# Mutating a nanobody against ribosomal protein bS6

The site on small ribosomal subunit protein bS6, from Eubacteriales, posed a problem of mixed chemistry: its β-strands exposed aliphatic and aromatic side chains among charged, mostly basic ones. A binder had to cover the nonpolar groups while leaving the charges solvated or paired. None of these binders was made or assayed, and all structures and binding effects were computed.

Target sequence: MRSYETLFVLKPDLDEETTVAAVDKIAELIQQVKGTVEQVSRWGKKRLAYEIQDFREGYYTLILFQGLPETVKELDRVMRLSDGVLRHTIVRRDAD

Starting nanobody (VHH): QVQLQESGGGLVQAGDSLRLSCAASGRTISSLAMGWFRQAPGKEREFVAASARRTYYADSVKGRFTISRNNAKNTVYLQMNSLKPEDTAVYYCVASDEFIAIALSYEELVDYWGQGTQVTVSS

Predicted structure:
Amino acid sequence: MRSYETLFVLKPDLDEETTVAAVDKIAELIQQVKGTVEQVSRWGKKRLAYEIQDFREGYYTLILFQGLPETVKELDRVMRLSDGVLRHTIVRRDAD
Amino acid sequence: QVQLQESGGGLVQAGDSLRLSCAASGRTISSLAMGWFRQAPGKEREFVAASARRTYYADSVKGRFTISRNNAKNTVYLQMNSLKPEDTAVYYCVASDEFIAIALSYEELVDYWGQGTQVTVSS
Repeated sequence: MRSYETLFVLKPDLDEETTVAAVDKIAELIQQVKGTVEQVSRWGKKRLAYEIQDFREGYYTLILFQGLPETVKELDRVMRLSDGVLRHTIVRRDAD
Repeated sequence: QVQLQESGGGLVQAGDSLRLSCAASGRTISSLAMGWFRQAPGKEREFVAASARRTYYADSVKGRFTISRNNAKNTVYLQMNSLKPEDTAVYYCVASDEFIAIALSYEELVDYWGQGTQVTVSS
């Protein structure tokens, strides 16, 4: 198990209930693929540095988690295929 | 309030190395995510490298560039090896109050910008 961070940006035109559900689904996916969610931080709507899919803002969420290489691979794959995810980044946090 | 001052830019040949320095003031860099962006003529700013508990690099510079810190001098460095003409850009030192390197990969999450230093790589 290693420590990871993922920052992802959701479409800003979702209502609050739908946004919460989308974040929860990503957190559930991490756990389904042998990960452990440590923290979910909702940074909220922010202006994008550049327009993505005709959106000028997005909903930013940071998740800190532990997982295996397979955890990260599946998370990356699912987020690439998710219509509601405008952008995502996954990085390994561990190591000294 | 954090102020960032870059130095070390210049004109070099393809294949050369160059080291950029970024002196920080106002706060110790031990509590900041520190990094570098660059902007080539006519292009958008792009992420280059970030340092917090770990380092993170753009794919285009991975293996050629190294970010490092000297906390005693409150300074961050970017060692650029095997330079290519496409590395030509204004290089900006950047910092974030969040001690999370991933935040610096998003331009809109950068809290502090330096003035930039020009790096030109001729073929």

Residues were numbered sequentially along each chain, not by an antibody scheme. Each round mutated the template, the best design up to that point.

## Round 1: R54S, Y56D, L109Y

In the binder's CDR2, R54 lay against target R93 and Y56 against target V91; in CDR3, L109 touched target W43, K46 and Y60. Together, R54S, Y56D and L109Y were predicted to be strongly deleterious. No reliable binding mode emerged, so blame could not be assigned.

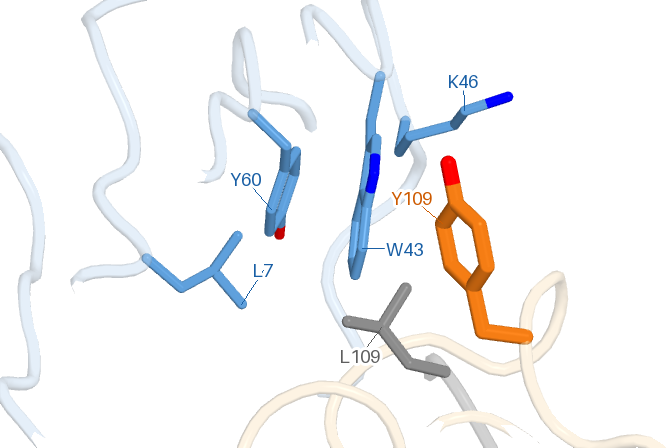
L109Y near target L7, W43, K46 and Y60, with the old side chain gray, the new one orange and target residues blue. Each close-up shows one of several predicted models, with close polar atoms joined by dashes; the description keeps to bonds found in a majority of the models.

## Round 2: I100V, I102G, E108D

These mutations shortened three CDR3 side chains. I100 had touched target L62, I102 had spanned target E5, T6, L7, T89 and V91, and E108 had met target L48, A49 and Y60. Predicted binding fell sharply. The complex could not be modelled with confidence, though lost packing was a plausible cause.

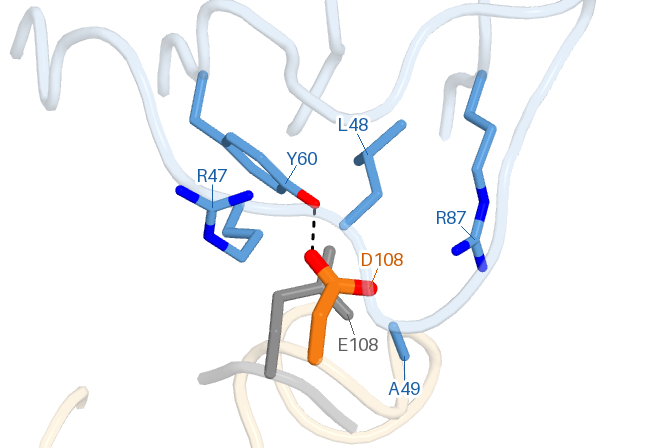
E108D beside target L48, A49 and Y60.

## Round 3: L109R

Arginine replaced the binder leucine resting on target W43, K46 and Y60. The mutation greatly reduced predicted binding and left the binder's placement uncertain. A positive charge probably suited neither the nonpolar packing nor the neighboring K46.

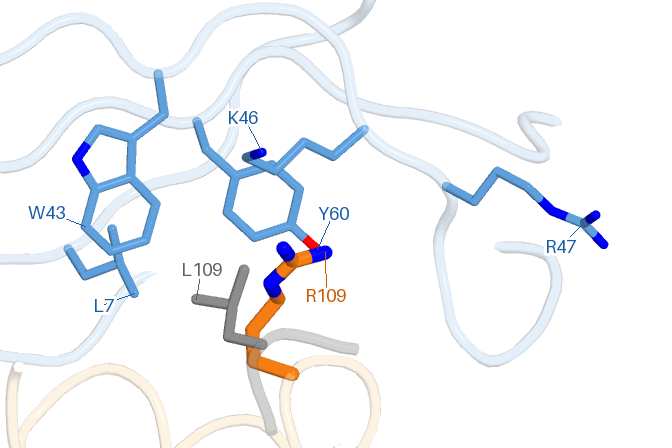
L109R with target W43, K46, R47 and Y60.

## Round 4: E108S

Binder E108, which lay along target L48 and A49 and hydrogen-bonded to target Y60, became serine. The predicted effect was strongly deleterious, with no dependable structure to inspect. Serine may have been too short to cover this patch.

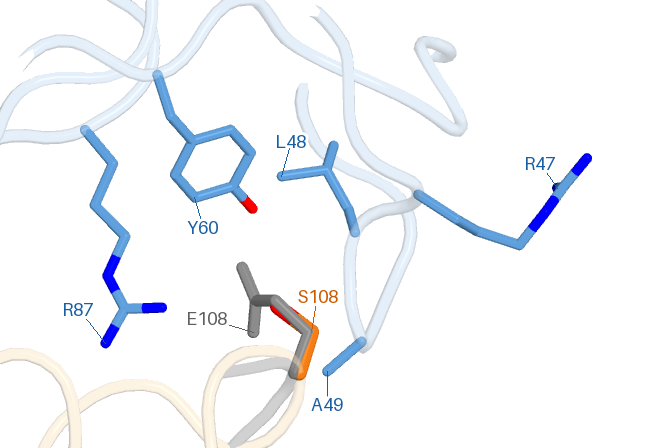
E108S, overlaid on the template's pose, near target L48, A49 and Y60.

## Round 5: I100P

In CDR3, proline replaced the isoleucine touching target L62. Predicted binding improved, and this design became the template. P100 lay against target W43 instead, while binder F99 gained contacts with target W43 and K46. Proline restricts the backbone and may have favored a loop shape that reached the tryptophan.

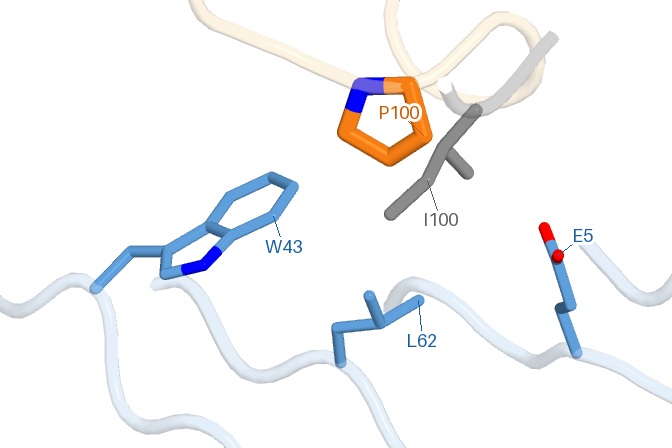
I100P with target E5, W43 and L62.

## Round 6: E98K, F99Y, E107L

Within CDR3, E98 had no persistent partner, F99 touched target W43 and K46, and E107 touched target A49. Combining E98K, F99Y and E107L was predicted to be beneficial, and all three were carried forward.

Y99 kept the ring contacts and added a hydrogen bond to target K46, L107 stayed on target A49, and K98 remained unengaged. The new bond or a less polar neighbor for A49 could have helped, but neither was isolated.

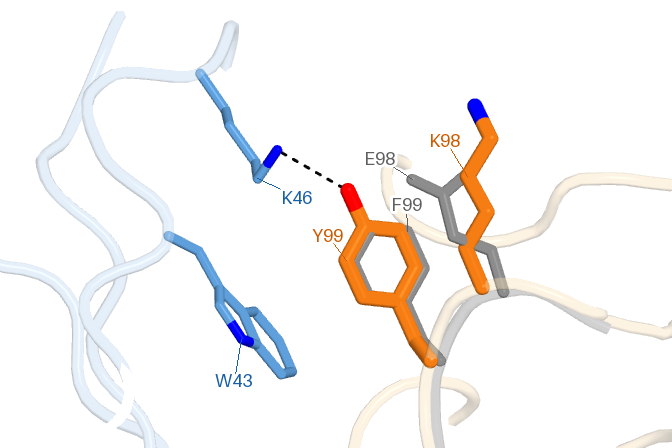
F99Y and E98K near target W43 and K46.

## Round 7: R54W, I102M, A103W

Binder R54 touched target R93 and D94, close to the like-charged R92. Binder I102 covered the strands around target L7 and V91, and A103 met target W43. With R54W, I102M and A103W, predicted binding was much reduced.

W54 retained R93 and M102 kept isoleucine's partners, but W103 found no lasting contact. Binder Y99 lost target K46 and P100 lost target W43, which binder L109 picked up. The bulk at 103 may have displaced the loop.

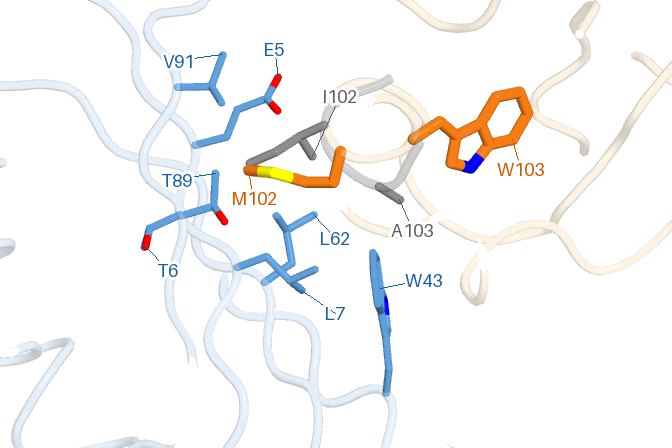
I102M and A103W with target L7, W43, T89 and V91.

## Round 8: R54Q, Y56F, P100T

In the template, R54 sat among target R92, R93 and D94, Y56 on target V91, and P100 on target W43. R54Q, Y56F and P100T jointly improved predicted binding and entered the template.

Q54 and T100 both hydrogen-bonded to target E5, which also gained a salt bridge from binder R53. Q54 touched target V91 and R93, F56 stayed on V91, and T100 met target L62. The polar network around E5 probably outweighed the loss of binder Y99's contacts and R53's approach to the positive R93.

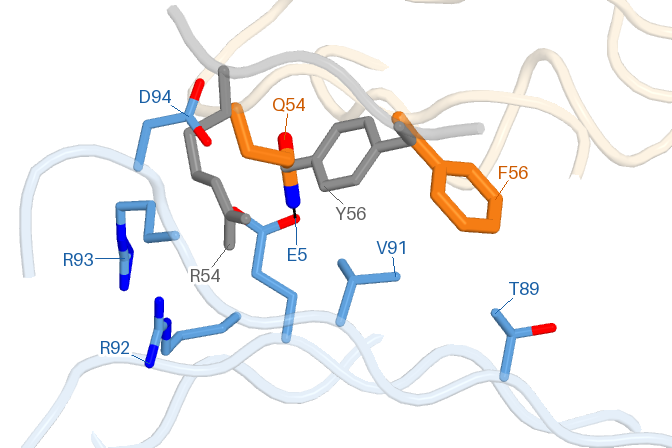
R54Q and Y56F with target E5, V91, R92 and R93.

## Round 9: F56Y, Y99K, T100G

Binder F56 rested on target V91, Y99 now lacked a stable partner, and T100 engaged target E5 and L62. The set F56Y, Y99K and T100G was predicted to be highly deleterious.

Y56 still touched V91 and K99 stayed free, but G100 only grazed E5, and binder R53 no longer lay against target R93. Losing threonine's hydrogen bond and loosening the loop was a likely, though unisolated, cause.

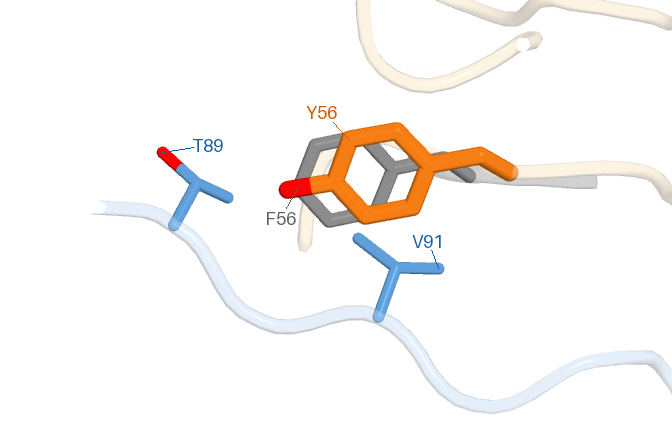
F56Y beside target T89 and V91.

## Round 10: R53I, T55I, S105D

Binder R53 formed the salt bridge with target E5, T55 hydrogen-bonded to target D94, and S105 made a backbone hydrogen bond to target R87. Predicted binding dropped steeply after R53I, T55I and S105D.

All these bonds disappeared, and binder Q54 slipped off target V91. Isoleucine side chains cannot hydrogen-bond, which probably contributed. D105 merely brushed R87 despite their opposite charges.

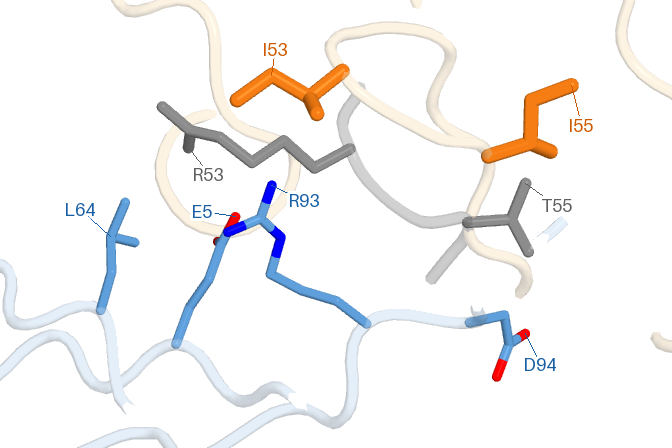
R53I and T55I near target E5, R93 and D94.

## Round 11: E108S

Serine again replaced binder E108, which still contacted target L48, A49 and Y60 in the newer template. The predicted loss of binding was again large.

S108 kept L48 and the Y60 hydrogen bond and added a bond to the backbone of target R47. However, its packing against A49 and Y60 was lost, as was that of binder Y106 against target T89. Hydrogen bonds apparently could not replace glutamate's length or charge.

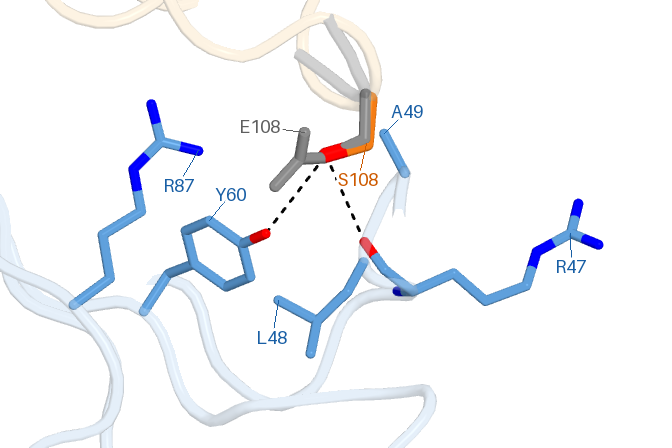
E108S with target R47, L48, A49 and Y60.

## Round 12: L109F

Binder L109, now touching target K46 and Y60, became phenylalanine. This was predicted to be deleterious. F109 kept both partners and reached target W43, but binder E108 shifted from target L48 to K46. The larger ring may have gained its contact at its neighbor's expense.

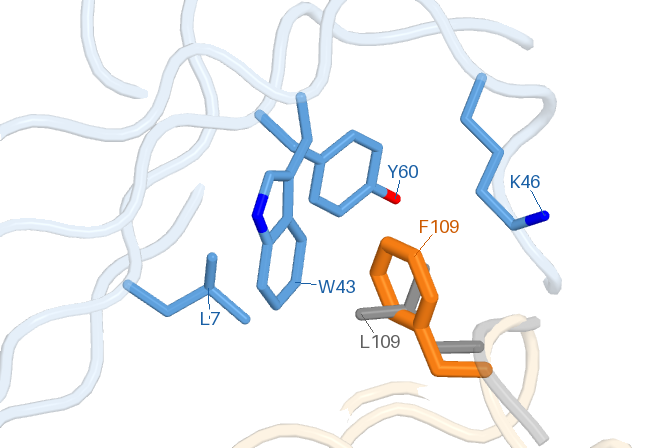
L109F among target L7, W43, K46 and Y60.

## Round 13: Q54N, T55H, I102K

Binder Q54 and T55 hydrogen-bonded to target E5 and D94, respectively, while I102 lay across target L7, V91 and their neighbors. Q54N, T55H and I102K severely reduced predicted binding. No trustworthy complex resulted. Burying lysine on the nonpolar patch may have been costly, although the CDR2 mutations could also have mattered.

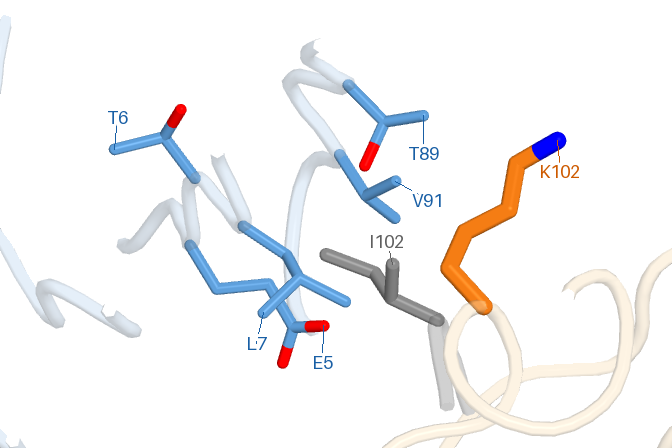
I102K with target E5, T6, L7, T89 and V91.

## Round 14: Q54R

Binder Q54, bonded to target E5 and touching V91 and R93, reverted to arginine. Predicted binding was reduced. R54 left E5 and V91 to lie against target R92 and R93, and binder T55 lost its backbone bond to target D94. This single reversion supported a role for glutamine in round 8, probably because it reached E5 without adding charge beside the arginines.

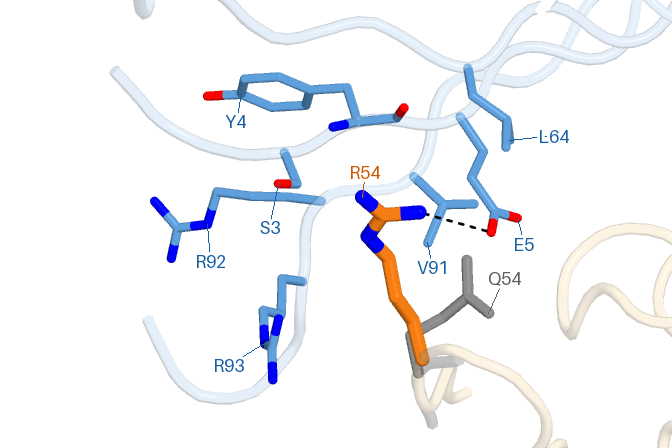
Q54R near target E5, V91, R92 and R93.

## Round 15: Q54R, K98E, T100V

Binder Q54 and T100 shared target E5, while K98 by now lay on target W43, near K46. Q54R, K98E and T100V were predicted to be strongly deleterious as a group.

R54 made a backbone hydrogen bond to target D96, E98 stayed on W43, and V100 touched target W43 and L62. Both hydrogen bonds to E5 vanished, along with binder R53's salt bridge and T55's bonds to target D94. The loss exceeded that from Q54R alone, possibly because valine lacks threonine's hydroxyl.

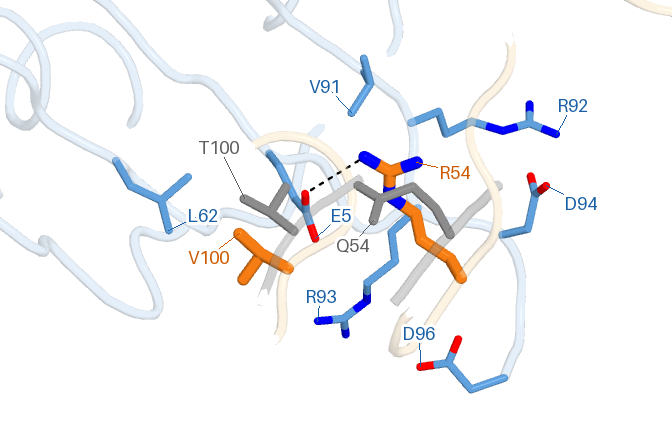
Q54R and T100V with target E5, L62, R93 and D96.

## Round 16: Y106R

Arginine replaced the CDR3 tyrosine that nestled among target L7, Y60, R87 and T89 and hydrogen-bonded to T89. A large reduction in predicted binding followed, and the binding mode was unresolved. The mutation probably sacrificed aromatic packing while placing a positive charge beside R87.

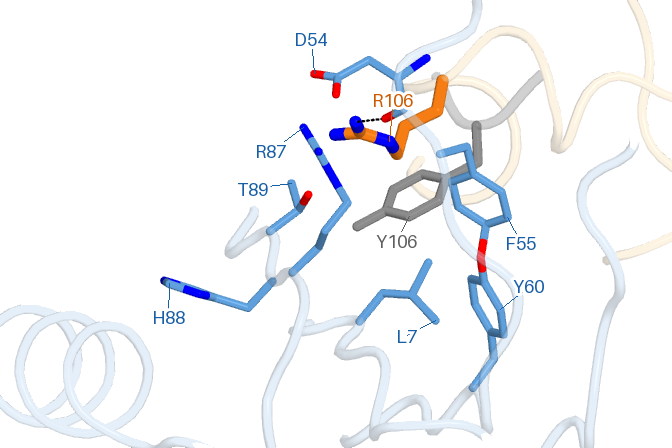
Y106R among target L7, Y60, R87 and T89.

## What the predictions favored

The best design came from round 8 and carried R54Q, Y56F, E98K, F99Y, I100T and E107L. Its interface was confidently modelled, and its predicted binding was greatly improved over the start.

Final sequence: QVQLQESGGGLVQAGDSLRLSCAASGRTISSLAMGWFRQAPGKEREFVAASARQTFYADSVKGRFTISRNNAKNTVYLQMNSLKPEDTAVYYCVASDKYTAIALSYLELVDYWGQGTQVTVSS

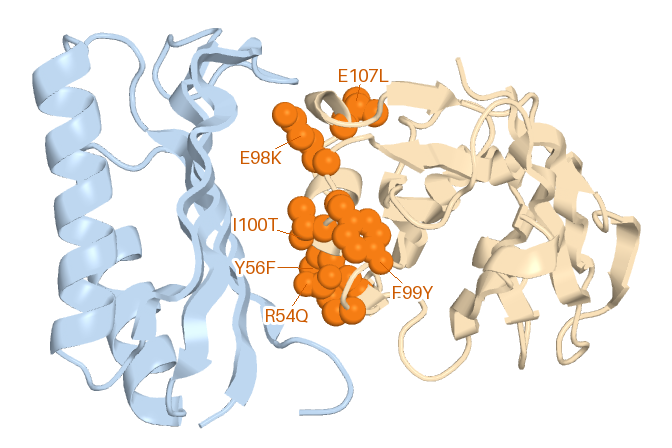
The final complex, with the target pale blue, the binder pale orange and side chains that differ from the start as orange spheres.

On the target's strands, the predictions favored close-fitting, uncharged binder side chains: isoleucine at 102 over L7 and V91, tyrosine at 106 bonded to T89, and leucine at 109 against K46 and Y60. Binder position 108 did best as glutamate, reaching target L48, A49 and Y60.

At the polar edge, they favored binder R53, Q54 and T100 gathered around target E5, with binder T55 bonded to target D94. The separate contributions of F56, K98, Y99 and L107 in the binder remained unresolved.

They disfavored arginine at binder positions 54, 106 and 109, each near a basic target residue, as well as a short side chain at 108 and an aromatic ring at 109. Combinations that broke the bonds to target E5 and D94 also fared poorly.